# Design review: an antibody Fv against an actinomycete homeodomain-like protein

The starting design was an antibody Fv set against the helices of a homeodomain-like domain-containing protein from Actinomycetes. All structures and binding outcomes here were predicted by computation, and none was measured in an assay.

Target sequence: MAVMARDEIPELRDLRDEYDRARDALMAAIHKHLDAGESNARIARSVDWSREYVARIRKERDAERGDQGDAGAGARG

Starting design: VH: EVQLVQSGAEVKKPGESLNISCKASGYSFTNSFVAWVRQLPGKGLEWMGIIDPGNSDTRYSPSFQGQVTISADKSISTAYLQWRSLKASDSAVYYCARNWFWISFSSLWGRGTLVTVSS VL: QSVLTQPPSVSGAPGQRVTISCAGSSSNIGGGYLVYWYQQLPGTAPKLLIYGNDYRYSGVPDRFSGSKSGTSASLAITGLQAEDEADYYCQSAESSGTSTSVFGTGTKVTVL

Numbering is sequential along each chain, not by an antibody scheme. Binder residues are marked VH or VL, and unmarked residues belong to the target.

CDR-H3 lay across a largely charged surface, with VH W100 against M27, H31, I57 and R61, and VH R98 forming salt bridges with E60 and E64. The light chain followed the helix from D17 to D35, where VL Y36 hydrogen-bonded to D24 and VL Y51 to D35. Each round was built on, and compared with, the best design so far, called the working design.

## Round 1: VH F105W

In the VH F105W variant, predicted recognition of the target was better. The CDR-H3 phenylalanine had packed against H31, whereas tryptophan also reached M27 and A28. Its larger ring probably covered more of this small nonpolar patch. Elsewhere, the VL G31 backbone gained a hydrogen bond to R21, and VL Y57 lost one to E64. The edit was carried forward.

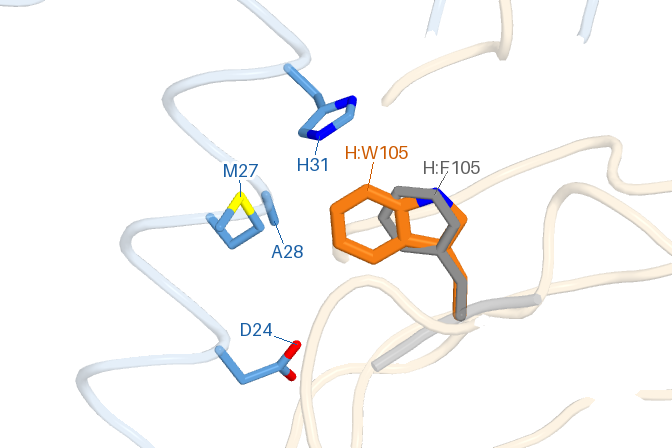
VH F105W beside target D24, M27, A28 and H31, with the old side chain gray, the new one orange and target residues blue. The close-ups each come from a single predicted structure, whose polar contacts are dashed; the text goes by what most predictions agree on, which may be fewer bonds.

## Round 2: VH I103K + S107Y + L108R, VL Y55F

Modelled binding after these edits was far worse than that of the working design. VH I103 had rested against D20 and D24, VH S107 and L108 against E64, and VL Y55 against A28 and K32. The variant could not be placed reliably, so no new contacts could be read. Adding positive charges near acidic residues was not enough, and the set was dropped.

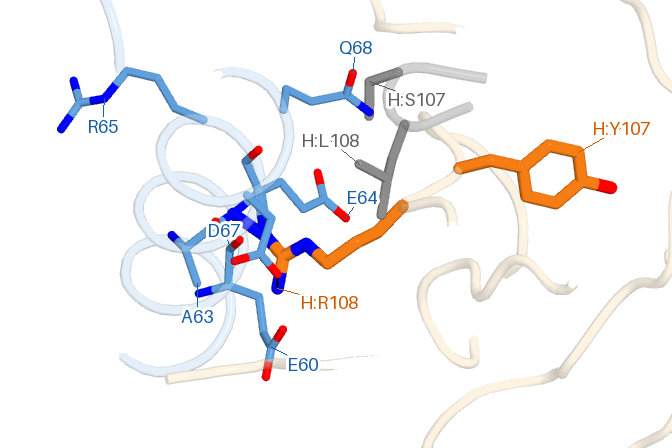
VH L108R and S107Y with target E60, A63, E64, R65, D67 and Q68.

## Round 3: VH L108F

VH L108F was predicted to preserve affinity. Phenylalanine packed against E64 as leucine had, and VH R98 added packing there. This end of CDR-H3 apparently had room for a ring without profiting from it, so the working design stayed unchanged.

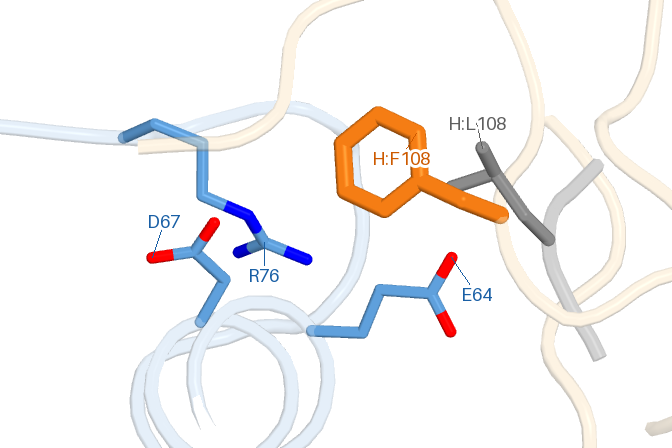
VH L108F with target E64, D67 and R76.

## Round 4: VH R59I + F101W, VL Y33R + R56G

With these edits, the Fv was expected to bind worse. VH I59 gave up the salt bridge to D20, along with an unfavorable approach to R16. VH W101 moved off D20 and D24 toward M27, while VH W100 lost M27 and VH I103 lost D20 and D24, suggesting that the larger ring displaced its neighbors. VL R33 traded a hydrogen bond to R21 for a salt bridge with D24, and VL position 56 remained peripheral. None was kept.

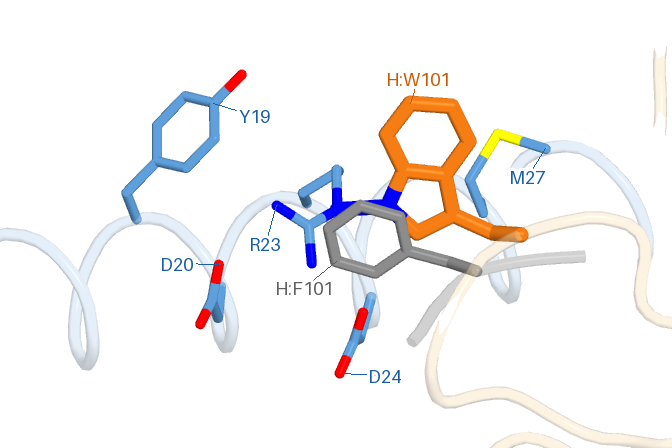
VH F101W with target Y19, D20, R23, D24 and M27.

## Round 5: VH S104D, VL S58N

This pair seemed to diminish predicted affinity sharply. VH S104 had grazed D24 and VL S58 had packed against R65, but the variant had no dependable pose. Repulsion between the new aspartate and D24 was a plausible cause, though the edits were not tested separately. Both were discarded.

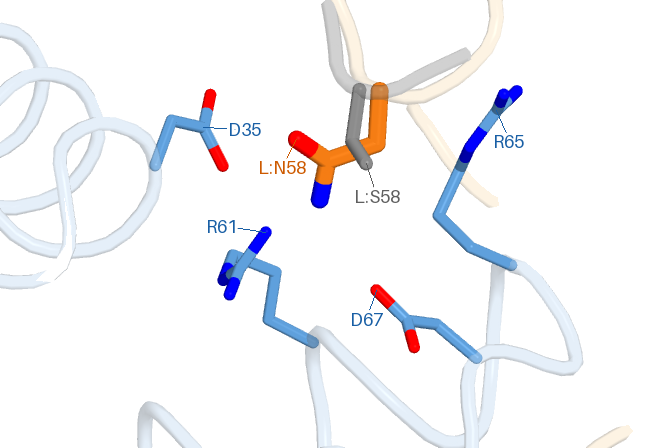
VL S58N, laid onto the earlier design's pose, with target D35, R61, R65 and D67.

## Round 6: VL Y36F

In the VL Y36F variant, predicted recognition was far poorer. The edit removed only the hydroxyl that had hydrogen-bonded to D24, yet the Fv no longer settled convincingly on the target. That bond probably anchored CDR-L1, and a plain phenyl ring could not satisfy the carboxylate. The tyrosine was retained.

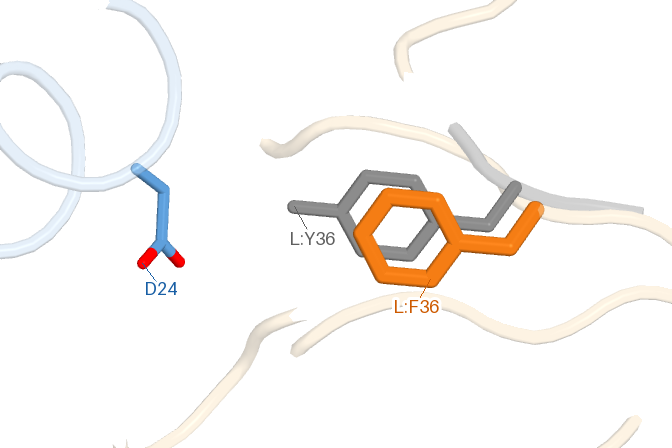
VL Y36F with target D24.

## Round 7: VL G31E + G32N

Computed binding after VL G31E + G32N was worse than that of the working design. VL E31 kept the backbone hydrogen bond to R21 and added a salt bridge, while VL N32 stayed marginal and VH W100 lost M27. The glycines may have allowed a CDR-L1 shape worth more than an exposed ion pair, so both were kept.

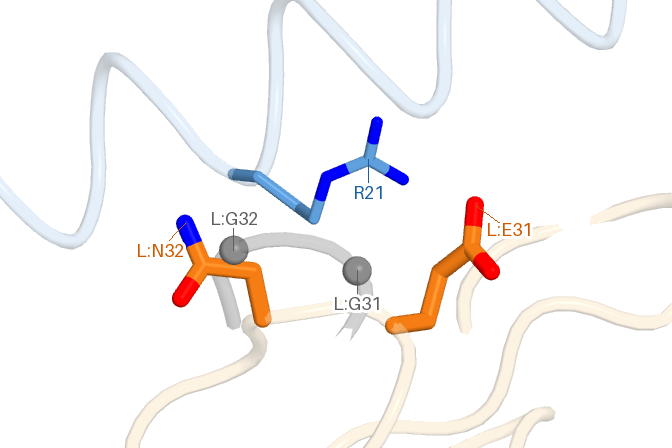
VL G31E and G32N with target R21.

## Round 8: VH R98K + L108F

VH R98K + L108F was predicted to enhance affinity. Arginine had bridged E60 and E64, whereas lysine paired with E64 alone and packed against it. VH F108 also lay on E64. VH W100 gained packing and a hydrogen bond there, and the VH V2 backbone bonded to that of A63.

Since VH L108F had been neutral in round 3, the gain pointed to the lysine, alone or together with the ring. Its slimmer tip may have let the loop close around E64. Both edits were carried forward.

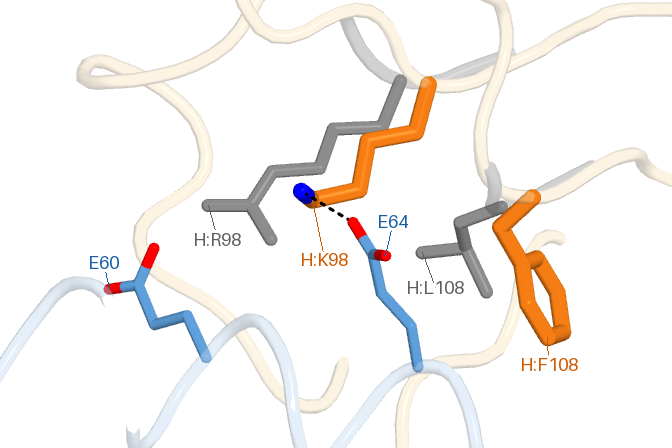
VH R98K and L108F with target E60 and E64.

## Round 9: VH N31D, VL Y51I + Y55F + G97E

With these edits, the Fv was expected to bind far worse. VL I51 still packed against A28 and H31 but could not replace the tyrosine's hydrogen bonds to D35 and the backbone of H31 and K32. VL F55 slid from A28 toward H31 and D35, VH D31 made no lasting contact, and VL E97 lost a backbone bond to R13. The whole pose shifted, bringing VH R59 near the like-charged R6. Losing the VL Y51 bonds was a likely contributor, though unproven, and the set was dropped.

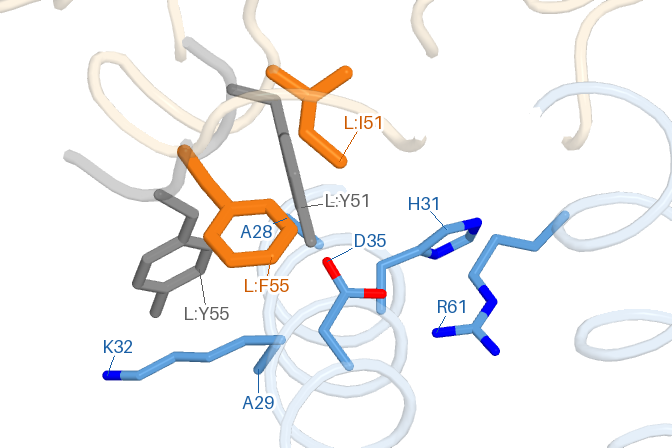
VL Y51I and Y55F with target A28, A29, H31, K32, D35 and R61.

## Round 10: VH N99T + F101G, VL D54S + T98G

This set seemed to enhance predicted affinity. VH F101 had packed against D20, R23 and D24, and glycine gave all that up. VH position 99 and VL position 54 had no stable target contact before or after, and VL position 98 stayed at the fringe.

The gains appeared nearby: VH S104 hydrogen-bonded to D24, VL Y33 hydrogen-bonded to R21, and VH I103 packed against R21. VH W100 lost E60, and VL G97 lost its bond to R13. Removing the ring may have let CDR-H3 settle against the polar helix, but no edit could be credited alone. All were carried forward.

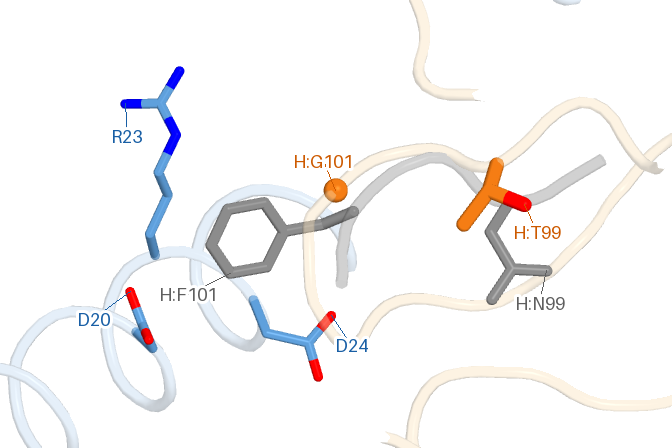
VH F101G and N99T with target D20, R23 and D24.

## Round 11: VH F108I

In the VH F108I variant, predicted recognition was intact. Isoleucine held E64 but not D67. VH W100 regained E60, while VH Y27 lost it, and hydrogen bonds from VH V2 and VL Y51 to the target backbone lapsed. The position apparently tolerated different hydrophobic shapes. With no gain, phenylalanine stayed.

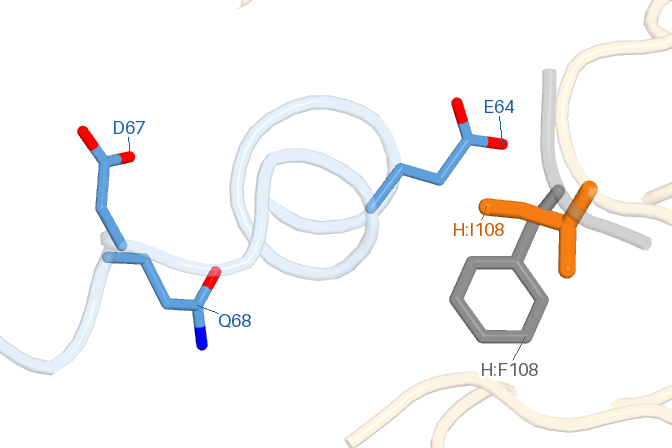
VH F108I with target E64, D67 and Q68.

## Round 12: VH Y27F, VL G31M + G32L + G97L

Modelled binding after these edits was worse than that of the working design. VH F27 still packed against E60, but VH N31 lost its hydrogen bond there. VL M31 lost the backbone bond to R21, VL L32 only brushed that residue, and VL L97 gained a backbone bond to R6. VH I103 also left R21, and VH F108 left D67. As in round 7, filling the CDR-L1 glycine positions may have disturbed the loop. The set was not kept.

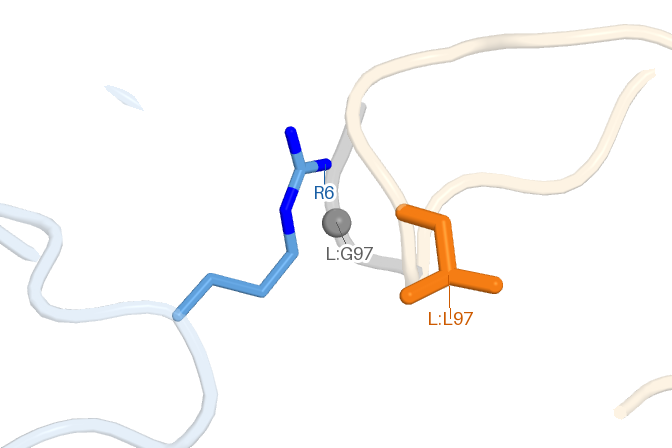
VL G97L with target R6.

## Round 13: VL Y55N + G97R

VL Y55N + G97R was predicted to preserve affinity. VL N55 kept K32 but lost A28, while VL R97 reached A5 and R6 near the target's N-terminus. VH W100 gained E60 and VL Y57 lost R61. Either both positions were permissive or their effects cancelled, and the working design stood.

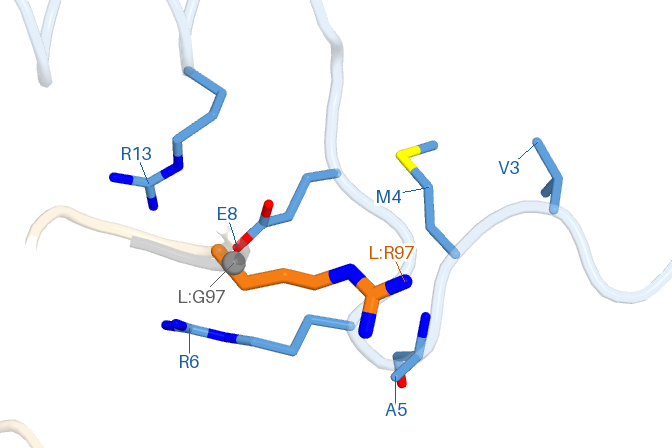
VL G97R with target V3, M4, A5, R6, E8 and R13.

## Round 14: VH I103N, VL S99N

With this pair, the Fv was expected to bind far worse. VH I103 had spanned D20, R21 and D24, whereas asparagine hardly reached D24. VL N99 hydrogen-bonded to D17 and D20, but the bonds from VH R59 to D20, VH S104 to D24 and VL Y33 to R21 disappeared. Isoleucine may have supported that network by lying against the carbon stems of the charged side chains, though VL N99 could also have competed for D20. Neither edit was kept.

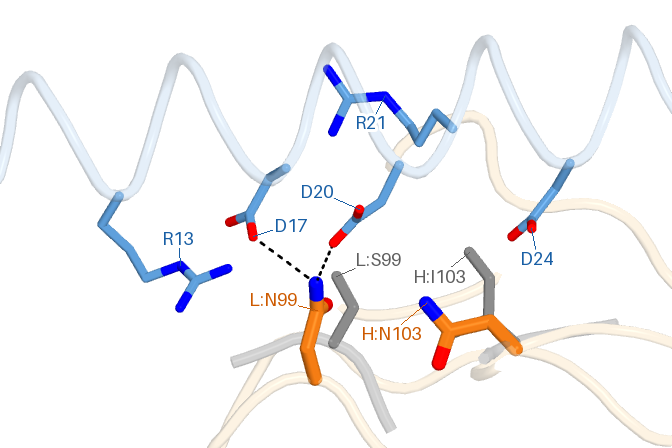
VL S99N and VH I103N with target R13, D17, D20, R21 and D24.

## Round 15: VL S99G

VL S99G seemed to leave predicted affinity intact. Glycine lost the serine's backbone and side-chain hydrogen bonds to D17, while VH I103 lost R21 and VH W100 gained E60. Bonds at this edge of the interface were probably worth little, since water could replace them. The working design was unchanged.

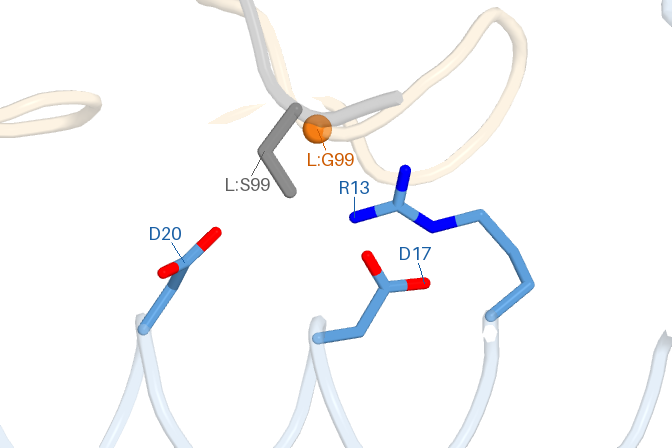
VL S99G with target R13, D17 and D20.

## Round 16: VH S107N, VL G31Y + Y33E + G97W

In this variant, predicted recognition was far poorer. The edits replaced VH S107, which had hydrogen-bonded to E64, both CDR-L1 residues bonded to R21, and the peripheral VL G97. No trustworthy pose emerged, leaving the cause unresolved, although a glutamate offered to R21 evidently did not rescue the set. It was discarded.

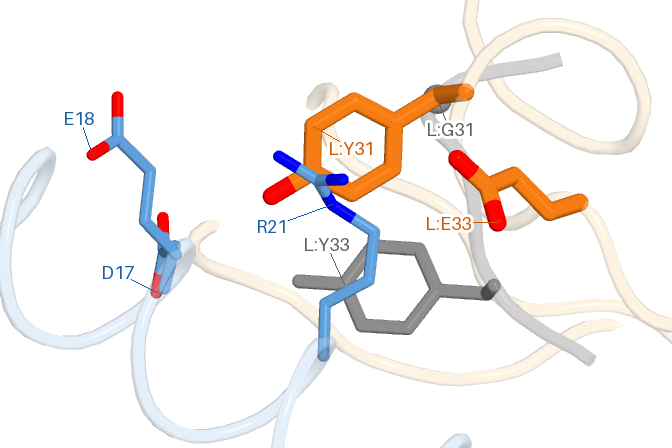
VL G31Y and Y33E with target D17, E18 and R21.

## Round 17: VH F108L, VL S99T

Computed binding after these edits was worse than that of the working design. VH L108 kept E64 but lost D67, and VL T99 hydrogen-bonded to R13 and D17. VH K98 gained a salt bridge to E60, while hydrogen bonds from VH V2 to A63, VH N31 to E60 and VH W100 to E64 were lost. This partly undid the arrangement from round 8, perhaps loosening the hold around E64. Each position had tolerated another substitution, however, so the cause remained uncertain. Neither edit was kept.

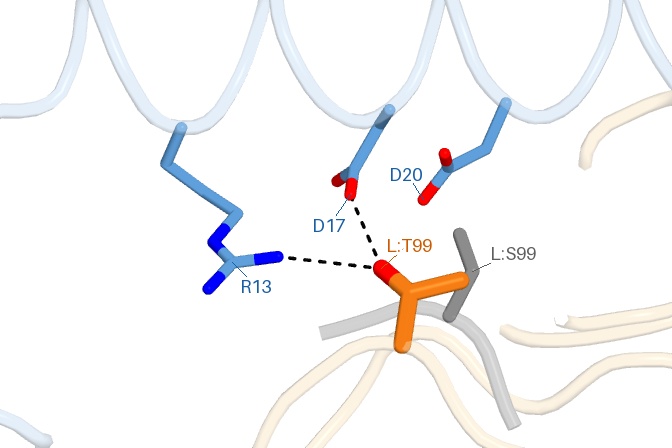
VL S99T with target R13, D17 and D20.

## The final design

The best design was that of round 10, carrying VH R98K + N99T + F101G + F105W + L108F and VL D54S + T98G. It was predicted to bind far better than the starting design, with moderate confidence in the modelled interface.

Final design: VH: EVQLVQSGAEVKKPGESLNISCKASGYSFTNSFVAWVRQLPGKGLEWMGIIDPGNSDTRYSPSFQGQVTISADKSISTAYLQWRSLKASDSAVYYCAKTWGWISWSSFWGRGTLVTVSS VL: QSVLTQPPSVSGAPGQRVTISCAGSSSNIGGGYLVYWYQQLPGTAPKLLIYGNSYRYSGVPDRFSGSKSGTSASLAITGLQAEDEADYYCQSAESSGGSTSVFGTGTKVTVL

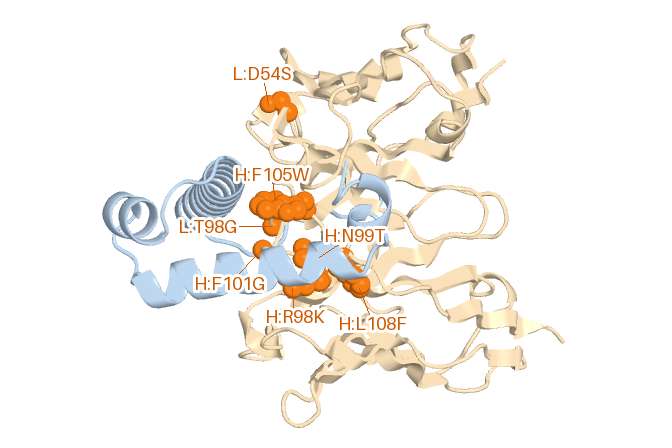
The final complex, with the target pale blue, the binder pale orange and side chains that differ from the start as orange spheres.

## What this target wants from a binder

The predictions favored tryptophan at VH 105 over M27, A28 and H31, beside the unedited VH W100. Around E64 they favored lysine at VH 98 with a hydrophobic residue at VH 108, where phenylalanine and isoleucine performed alike. At D24, the clearest requirement was the hydroxyl of VL Y36.

Evidence from combined edits also supported isoleucine at VH 103, serine at VH 104 and 107, tyrosine at VL 33 and 51, and glycine at VH 101 and VL 31 and 32. The CDR-L3 edge was more forgiving, accepting glycine at VL 99.

The predictions argued against removing the tyrosine hydroxyls that met D24 and D35, placing an acid beside D24, or enlarging the CDR-L1 glycines. Despite the target's many charges, variants that added salt bridges often fared worse, and close packing backed by well-placed hydrogen bonds was the better guide to predicted binding.